Target, the ribonuclease VapC: MSVAYVDANVFVYAFLKTKRALQPHEVKIKDAAKKIVTRINEGEKVVTSVVHFSEICNILDDYLPIEEALLIERGLLFRENILICDVSKDDYLKAVSVAEDQSVGINDALAYVLMKKRAIQKVYSFDKDFDAFADIRRTIE

Starting binder, a nanobody: QVQLVESGGGLVQPGRSLRLSCAASGYTRSLYYAAWYRQAPGKQRELVASIIEDVWTNYADSVKGRFTISRDNGKNTVYLQMNSLKPEDTAVYYCNVGRRSYWGQGTQVTVSS

A model of the two together, with the target as the first chain:
């Protein structure tokens, strides 16, 4: 039973409202994100971090009425099947080395560092930068 | 103008099921947020269940595992499936959309031997 790491963009794409009509490729992204979130809502165990949680909050707070954003964010915090890992400076020291080696952003590298700490091989993410890591599998399914 | 019409309430014996419906008219887009609340005599109105973007559900502890909120995207209709009903579920049930902006008139649910 493998556990997946979940990137912030999965929740963002699932919950973000837009005022304009979505392009067909954007509809496909939102539908894929909603399918992942549906499984998490139904009890699929996933891992993320306080850093990725903070990214979710910053984006949702900007784009949704605050009461709706807080309902989602509270739900992320209190679901037993969602593990939100603490992050230390030492984690980031490792992440900066990884980011330099792979030419990816530091927070993608942080996700990788946390995945390695917990023996996680699968990440739900729409960010293709995770494809730089040969020992993990990125999926949008 | 948005109007909400609840239906499906009634008198039932303990252990039975009911399905509540809430039809939202005057809405031209998908509902983003919907919820069911209930109010028993002499008590404050309490959240029973909510659904966000069709994927994110929350339930009061007293109804988890027995009640299921859902919606029909094509009809702007919100449902509450209530299984294994108990006398303490007796209340007027209210539909809510738009983060407490729009409320229905309520439907009575009575669970009694």
């Amino acid at each position: 039973m493998s556990v997946a790491y979940v990137d912030a963009n999965v929740f963002v794409y699932a919950f973000l409202k837009t005022k304009r009509a979505l392009q067909p490729h954007e509809v496909k992204i939102k539908d894929a994100a909603k399918k992942i979130v549906t499984r998490i809502n139904e009890g699929e165990k996933v891992v993320t971090s306080v850093v990725h949680f903070s990214e979710i909050c910053n984006i949702l707070d900007d784009y949704l009425p605050i009461e709706e954003a807080l309902l989602i964010e509270r739900g992320l915090l209190f679901r037993e099947n969602i593990l939100i890992c603490d992050v230390s400076k030492d984690d980031y020291l490792k992440a900066v080395s990884v980011a330099e080696d792979q030419s990816v952003g530091i927070n993608d590298a942080l996700a990788y560092v946390l995945m390695k700490k917990r023996a996680i091989q699968k990440v739900y993410s729409f960010d293709k930068d995770f494809d730089a890591f040969a020992d993990i599998r990125r999926t949008i399914e | 103008q948005v109007q909400l019409v609840e239906s499906g309430g009634g008198l039932v014996q303990p252990g039975r099921s009911l399905r509540l419906s809430c039809a939202a008219s005057g809405y031209t887009r998908s509902l983003y947020y919907a919820a069911w609340y209930r109010q028993a005599p002499g008590k404050q109105r309490e959240l029973v269940a909510s659904i966000i973007e069709d994927v994110w559900t929350n339930y009061a502890d007293s109804v988890k595992g027995r009640f299921t909120i859902s919606r029909d995207n094509g009809k702007n209709t919100v449902y509450l499936q209530m299984n294994s009903l108990k006398p303490e579920d007796t209340a007027v049930y209210y539909c809510n959309v738009g983060r407490r902006s729009y409320w229905g008139q309520g439907t009575q649910v009575t669970v009694s031997s």

The site is mostly helical, with hydrophobic target residues such as F11, F15, V37, L71 and I72 alongside polar K30, K34, N41, E67, E68 and R79. The binder meets it with Y32 and Y33 in CDR1, I52, E53, V55, W56 and T57 in CDR2, and R99 in CDR3. Numbering is sequential along each chain. All structures and effects on binding are computed rather than measured.

## Design 1: CDR3

With G98E and R99V, predicted binding is stronger. Binder R99 formed a salt bridge with target E67, whereas valine rests against it. Position 98 makes no steady contact before or after, so the contacts do not explain the gain. Both mutations enter the running best.

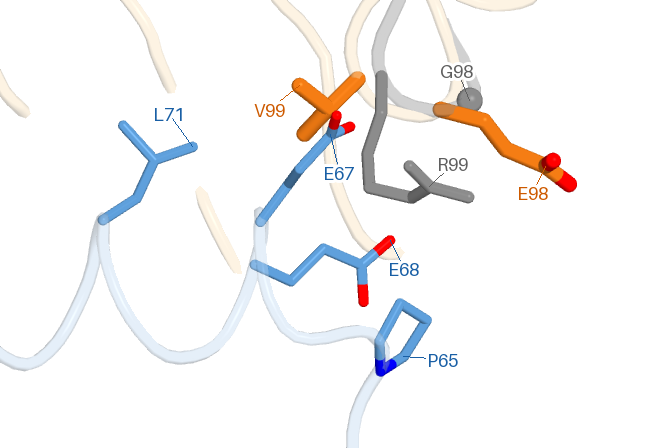
G98E and R99V near target E67 and E68, with old side chains gray, new ones orange and target residues blue. In every panel, a dashed line is a polar contact in that particular model; some don't hold up in repeat predictions, and the text doesn't count them.

## Design 2: Positions 33 and 57

Y33F with T57S leaves predicted affinity about the same. Phenylalanine keeps tyrosine's contact with target L71 and adds E68. Serine retains a hydroxyl and reproduces threonine's hydrogen bonds to target N41 and R79. The running best is unchanged.

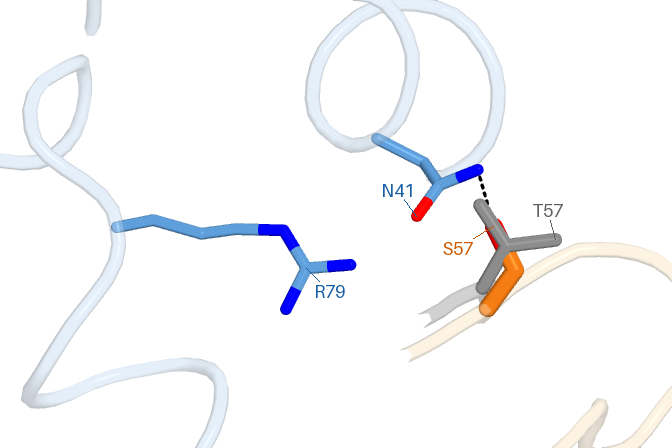
T57S beside target N41 and R79.

## Design 3: CDR1

L31I with Y33F comes out ahead in the prediction. Binder F33 again reaches target E68 as well as L71, and binder W56 gains a hydrogen bond to the backbone of target I72. Neither residue at 31 touches the target steadily. Since Y33F brought no gain alongside T57S, I31 may help indirectly, perhaps by shaping the loop. Both mutations are carried forward.

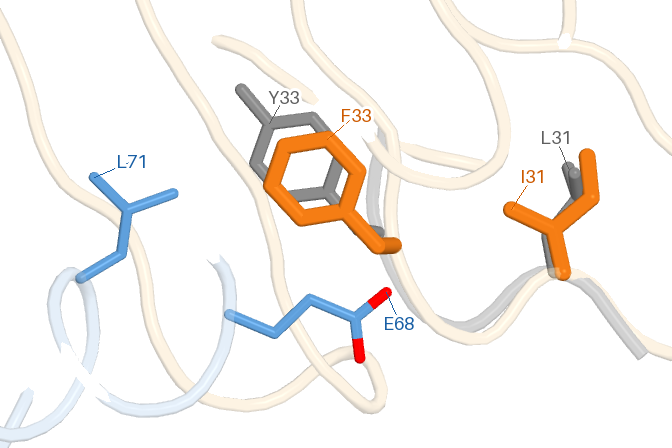
L31I and Y33F with target E68 and L71.

## Design 4: Positions 33 and 50

F33W and S50A make little difference to predicted binding. The larger ring meets the same target residues, E68 and L71, while alanine, like serine, only grazes L71. Extra aromatic surface seems to offer little here, and neither mutation is kept.

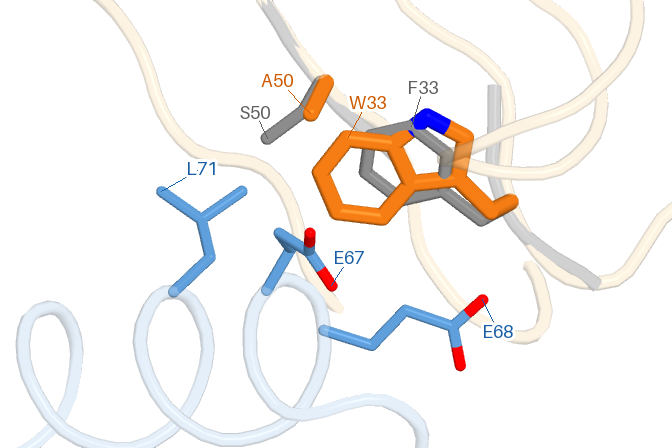
F33W and S50A near target E67, E68 and L71.

## Design 5: Branched side chains

Predicted affinity falls with F33I and S50T. Isoleucine still touches target E68 and L71, and threonine makes fuller contact with L71 than serine did. However, binder V55 loses target V37, and binder W56 trades target F11 for I40. The branched side chains may shift how CDR2 sits.

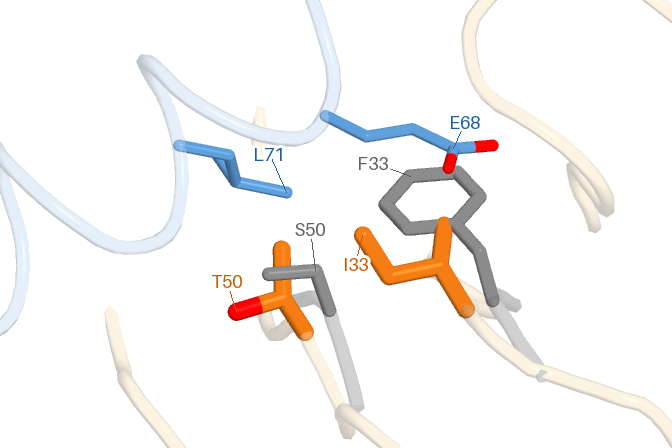
F33I and S50T beside target E68 and L71.

## Design 6: Positions 32 and 99

Y32S with V99I is computed to be roughly neutral and is not retained. Tyrosine lay against target F15, K17, L64 and E68 and hydrogen-bonded to the F15 backbone; serine offers only a hydrogen bond to K17. Isoleucine adds target P65 to valine's contacts with E67 and E68, possibly offsetting the lost ring.

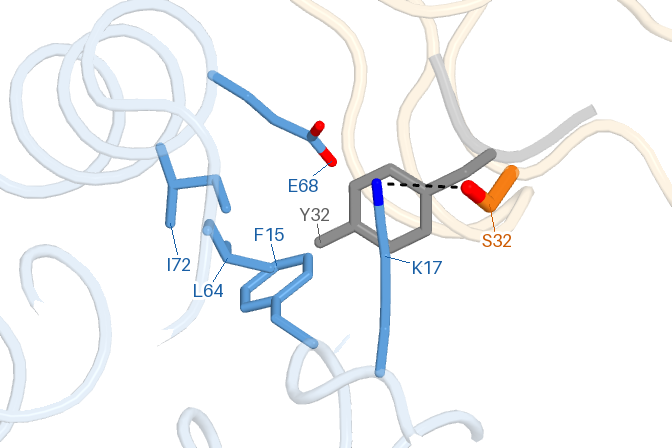
Y32S among target F15, K17, L64 and E68.

## Design 7: Positions 56 and 99

With W56L and V99Y, predicted binding is weaker. Tryptophan spanned target F11, F15, V37, N41, I72, G75, L76 and R79, while leucine reaches only F15 and I72 and cannot replace the ring's hydrogen bond. Binder Y99 adds target L71, apparently too little to make up for an underfilled hydrophobic patch.

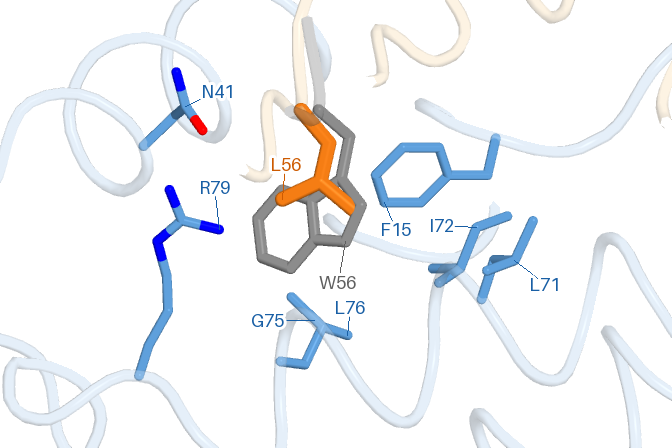
W56L among target F15, N41, I72 and L76.

## Design 8: Leucine and arginine

Predicted affinity is far lower with F33L and T57R. Leucine preserves contact with target E68 and L71. Arginine keeps the backbone hydrogen bonds to target N41 and R79 but loses threonine's side-chain bond to N41. Binder V55 and W56 also lose hydrogen bonds, suggesting that a long, positive side chain near target R79 may unsettle this stretch.

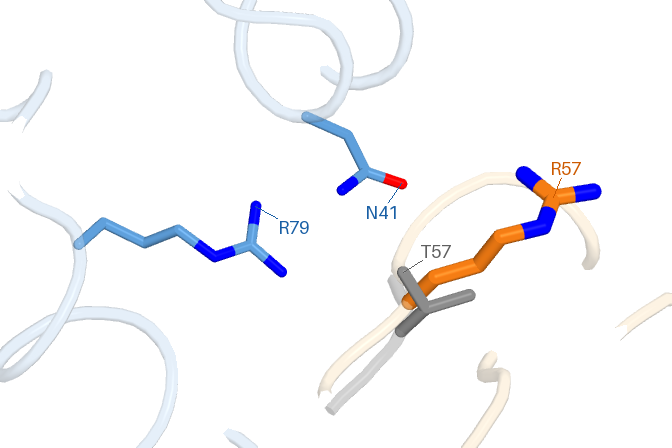
T57R with target N41 and R79.

## Design 9: Positions 55 and 57

V55A with T57Y comes out behind in the prediction. Alanine keeps target K34 but gives up F15 and V37, and its backbone hydrogen bond moves from target N41 to T38. Of threonine's hydrogen bonds, tyrosine retains only the backbone one to N41. Both thinner packing and lost polar contacts probably contribute.

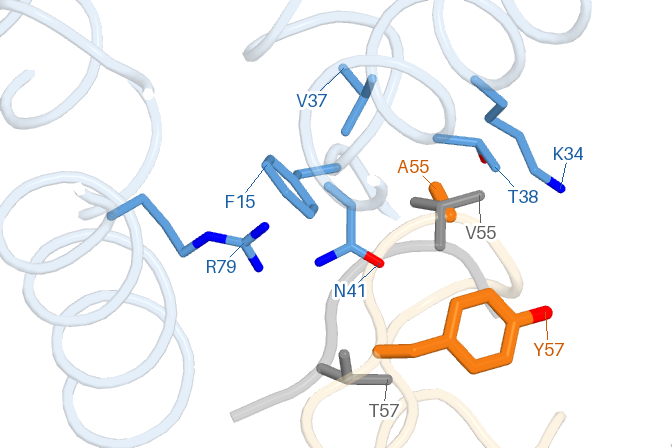
V55A and T57Y near target K34, V37, T38 and N41.

## Design 10: Positions 56 and 100

W56K with R100Y is computed to be strongly unfavorable. The binder cannot be placed reliably, so its new contacts are unknown. Putting a charge in tryptophan's largely hydrophobic site is a plausible cause, although the salt bridge from binder R100 to target E67 is also removed.

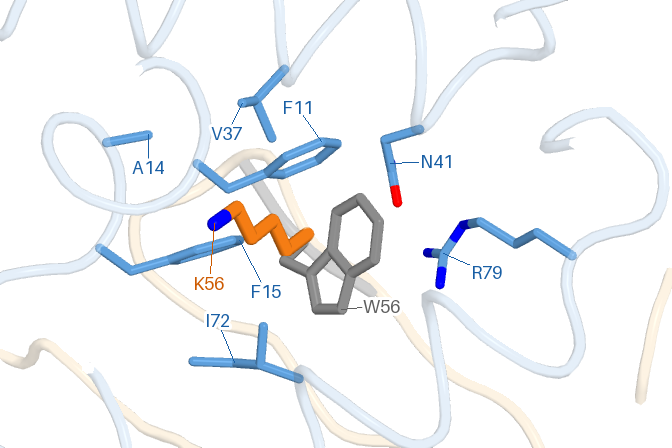
W56K laid onto the running best's pose, near target F11, F15, V37 and I72.

## Design 11: Positions 32 and 55

Predicted affinity falls sharply with Y32W and V55T. Tryptophan keeps target K17, L64 and E68 but loses tyrosine's packing and hydrogen bond with F15. Threonine, shaped like valine but polar, holds only target K34, losing F15, V37 and N41. Binder E53 also moves its salt bridge from target K30 to K34. Either mutation could be responsible.

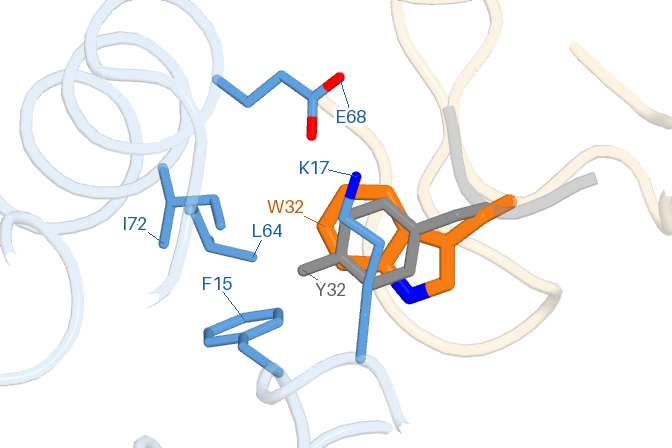
Y32W beside target F15, K17, L64 and E68.

## Design 12: Positions 53 and 58

E53D and N58V make predicted binding much weaker. The shorter aspartate pairs with target K34 instead of K30. Valine cannot form asparagine's hydrogen bond to the backbone of target L71 and only brushes R79, while binder W56 loses its hold on target I72. Keeping the charge alone is apparently not enough to preserve this arrangement.

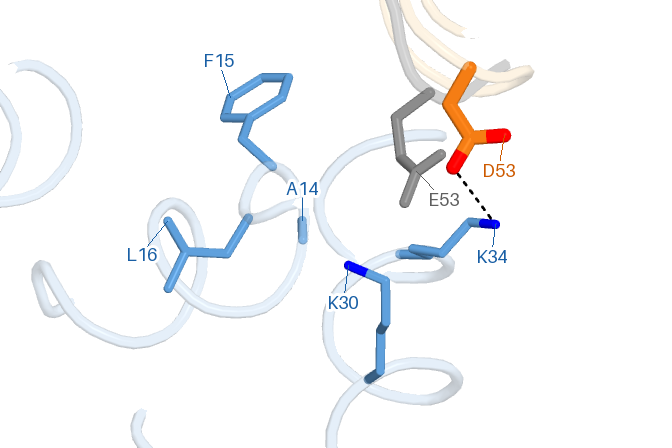
E53D near target F15, K30 and K34.

## Design 13: Positions 32 and 33

With Y32T and F33N, predicted affinity is lower. Threonine has no steady contact to replace tyrosine's, and asparagine exchanges packing against target E68 and L71 for a hydrogen bond to E68. That bond seems a poor substitute for the surface the two rings covered.

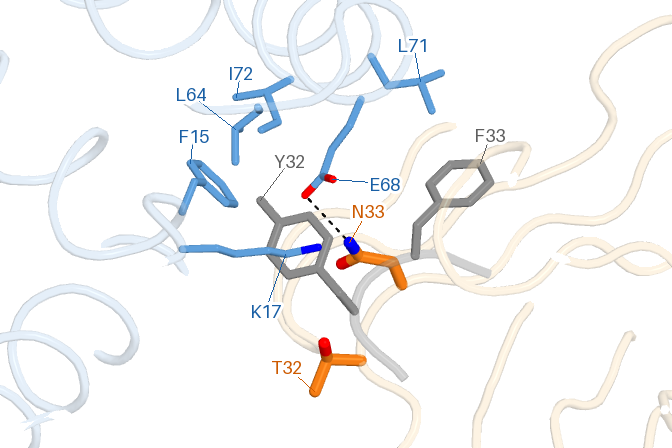
Y32T and F33N among target F15, K17, E68 and L71.

## Design 14: Glutamine and leucine

Y32Q with V55L comes out far behind in the prediction. Glutamine makes no lasting contact where tyrosine lay. Leucine keeps valine's packing and adds target A14, but its backbone no longer bonds to target N41. Binder E53 again leaves target K30 for K34, so the extra bulk may displace the loop.

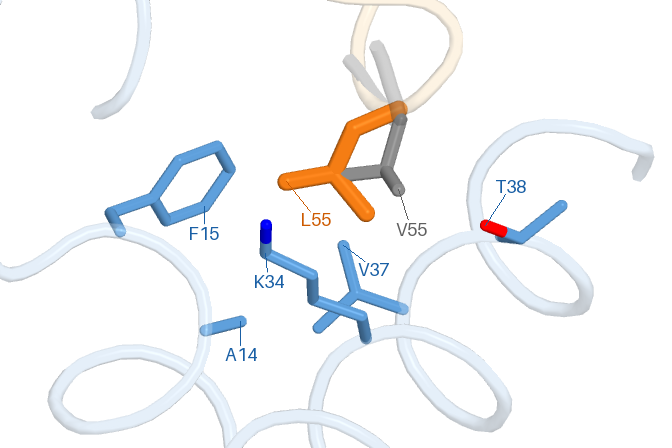
V55L beside target A14, F15, K34 and V37.

## Design 15: Phenylalanine and glutamine

Y32F with V99Q is computed to be unfavorable. Phenylalanine preserves the ring's packing but lacks the hydroxyl for bonding to the target F15 backbone. Glutamine touches target E67 and E68, as valine did. The missing bond may matter, but design 6 lost it without a net cost, so binder Q99 may share the blame.

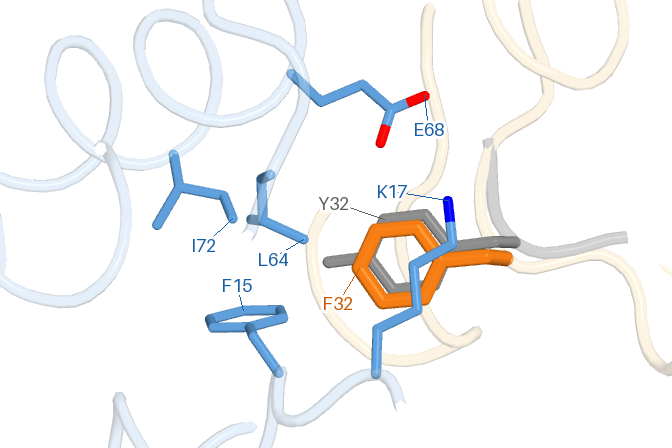
Y32F with target F15, K17, L64 and E68.

## Design 16: Positions 55 and 100

Predicted binding is far weaker with V55R and R100K. Lysine maintains the salt bridge to target E67, making position 55 the likelier cause. There arginine gains a hydrogen bond to target T38 but leaves F15 and V37 and brings positive charge close to K34. Binder E53 once more loses target K30.

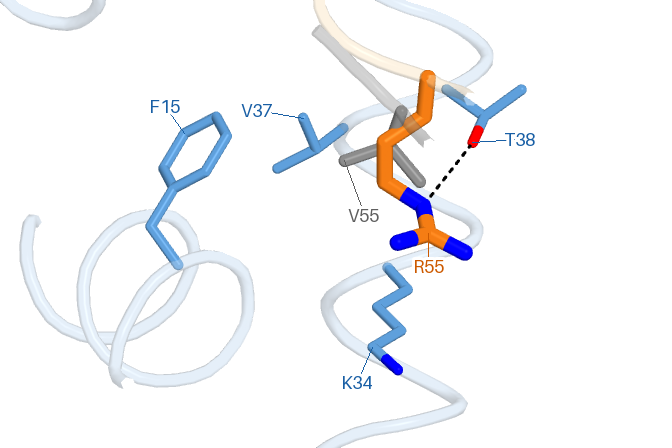
V55R near target F15, K34, V37 and T38.

## What the target favors

Design 3 is the overall best, carrying L31I, Y33F, G98E and R99V. Its predicted affinity is far higher than the starting binder's, and its interface is modelled with moderate confidence.

Final binder: QVQLVESGGGLVQPGRSLRLSCAASGYTRSIYFAAWYRQAPGKQRELVASIIEDVWTNYADSVKGRFTISRDNGKNTVYLQMNSLKPEDTAVYYCNVEVRSYWGQGTQVTVSS

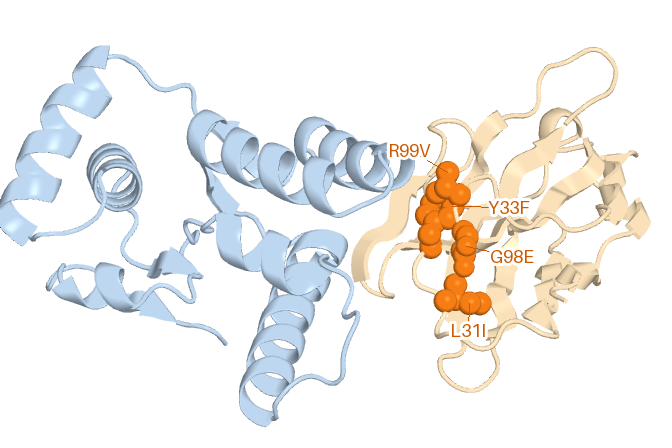
The final complex, with the target pale blue, the binder pale orange and the mutated side chains as orange spheres.

The predictions favor a binder anchored by CDR2: a large aromatic W56 on the hydrophobic patch, a compact, nonpolar V55, and a small hydroxyl-bearing residue at 57 for target N41. They also favor keeping binder E53, long enough to reach target K30, and binder N58, which bonds to the target backbone.

Around this core, the preferred binder has I31, Y32, an aromatic ring at 33, a branched hydrophobic residue at 99 and a positive charge at 100, though serine at 32 is tolerated alongside I99. The predictions discourage shrinking or charging binder position 56, replacing V55, enlarging 57 and removing both rings at 32 and 33. Because the mutations come in pairs, these single-position preferences remain inferences.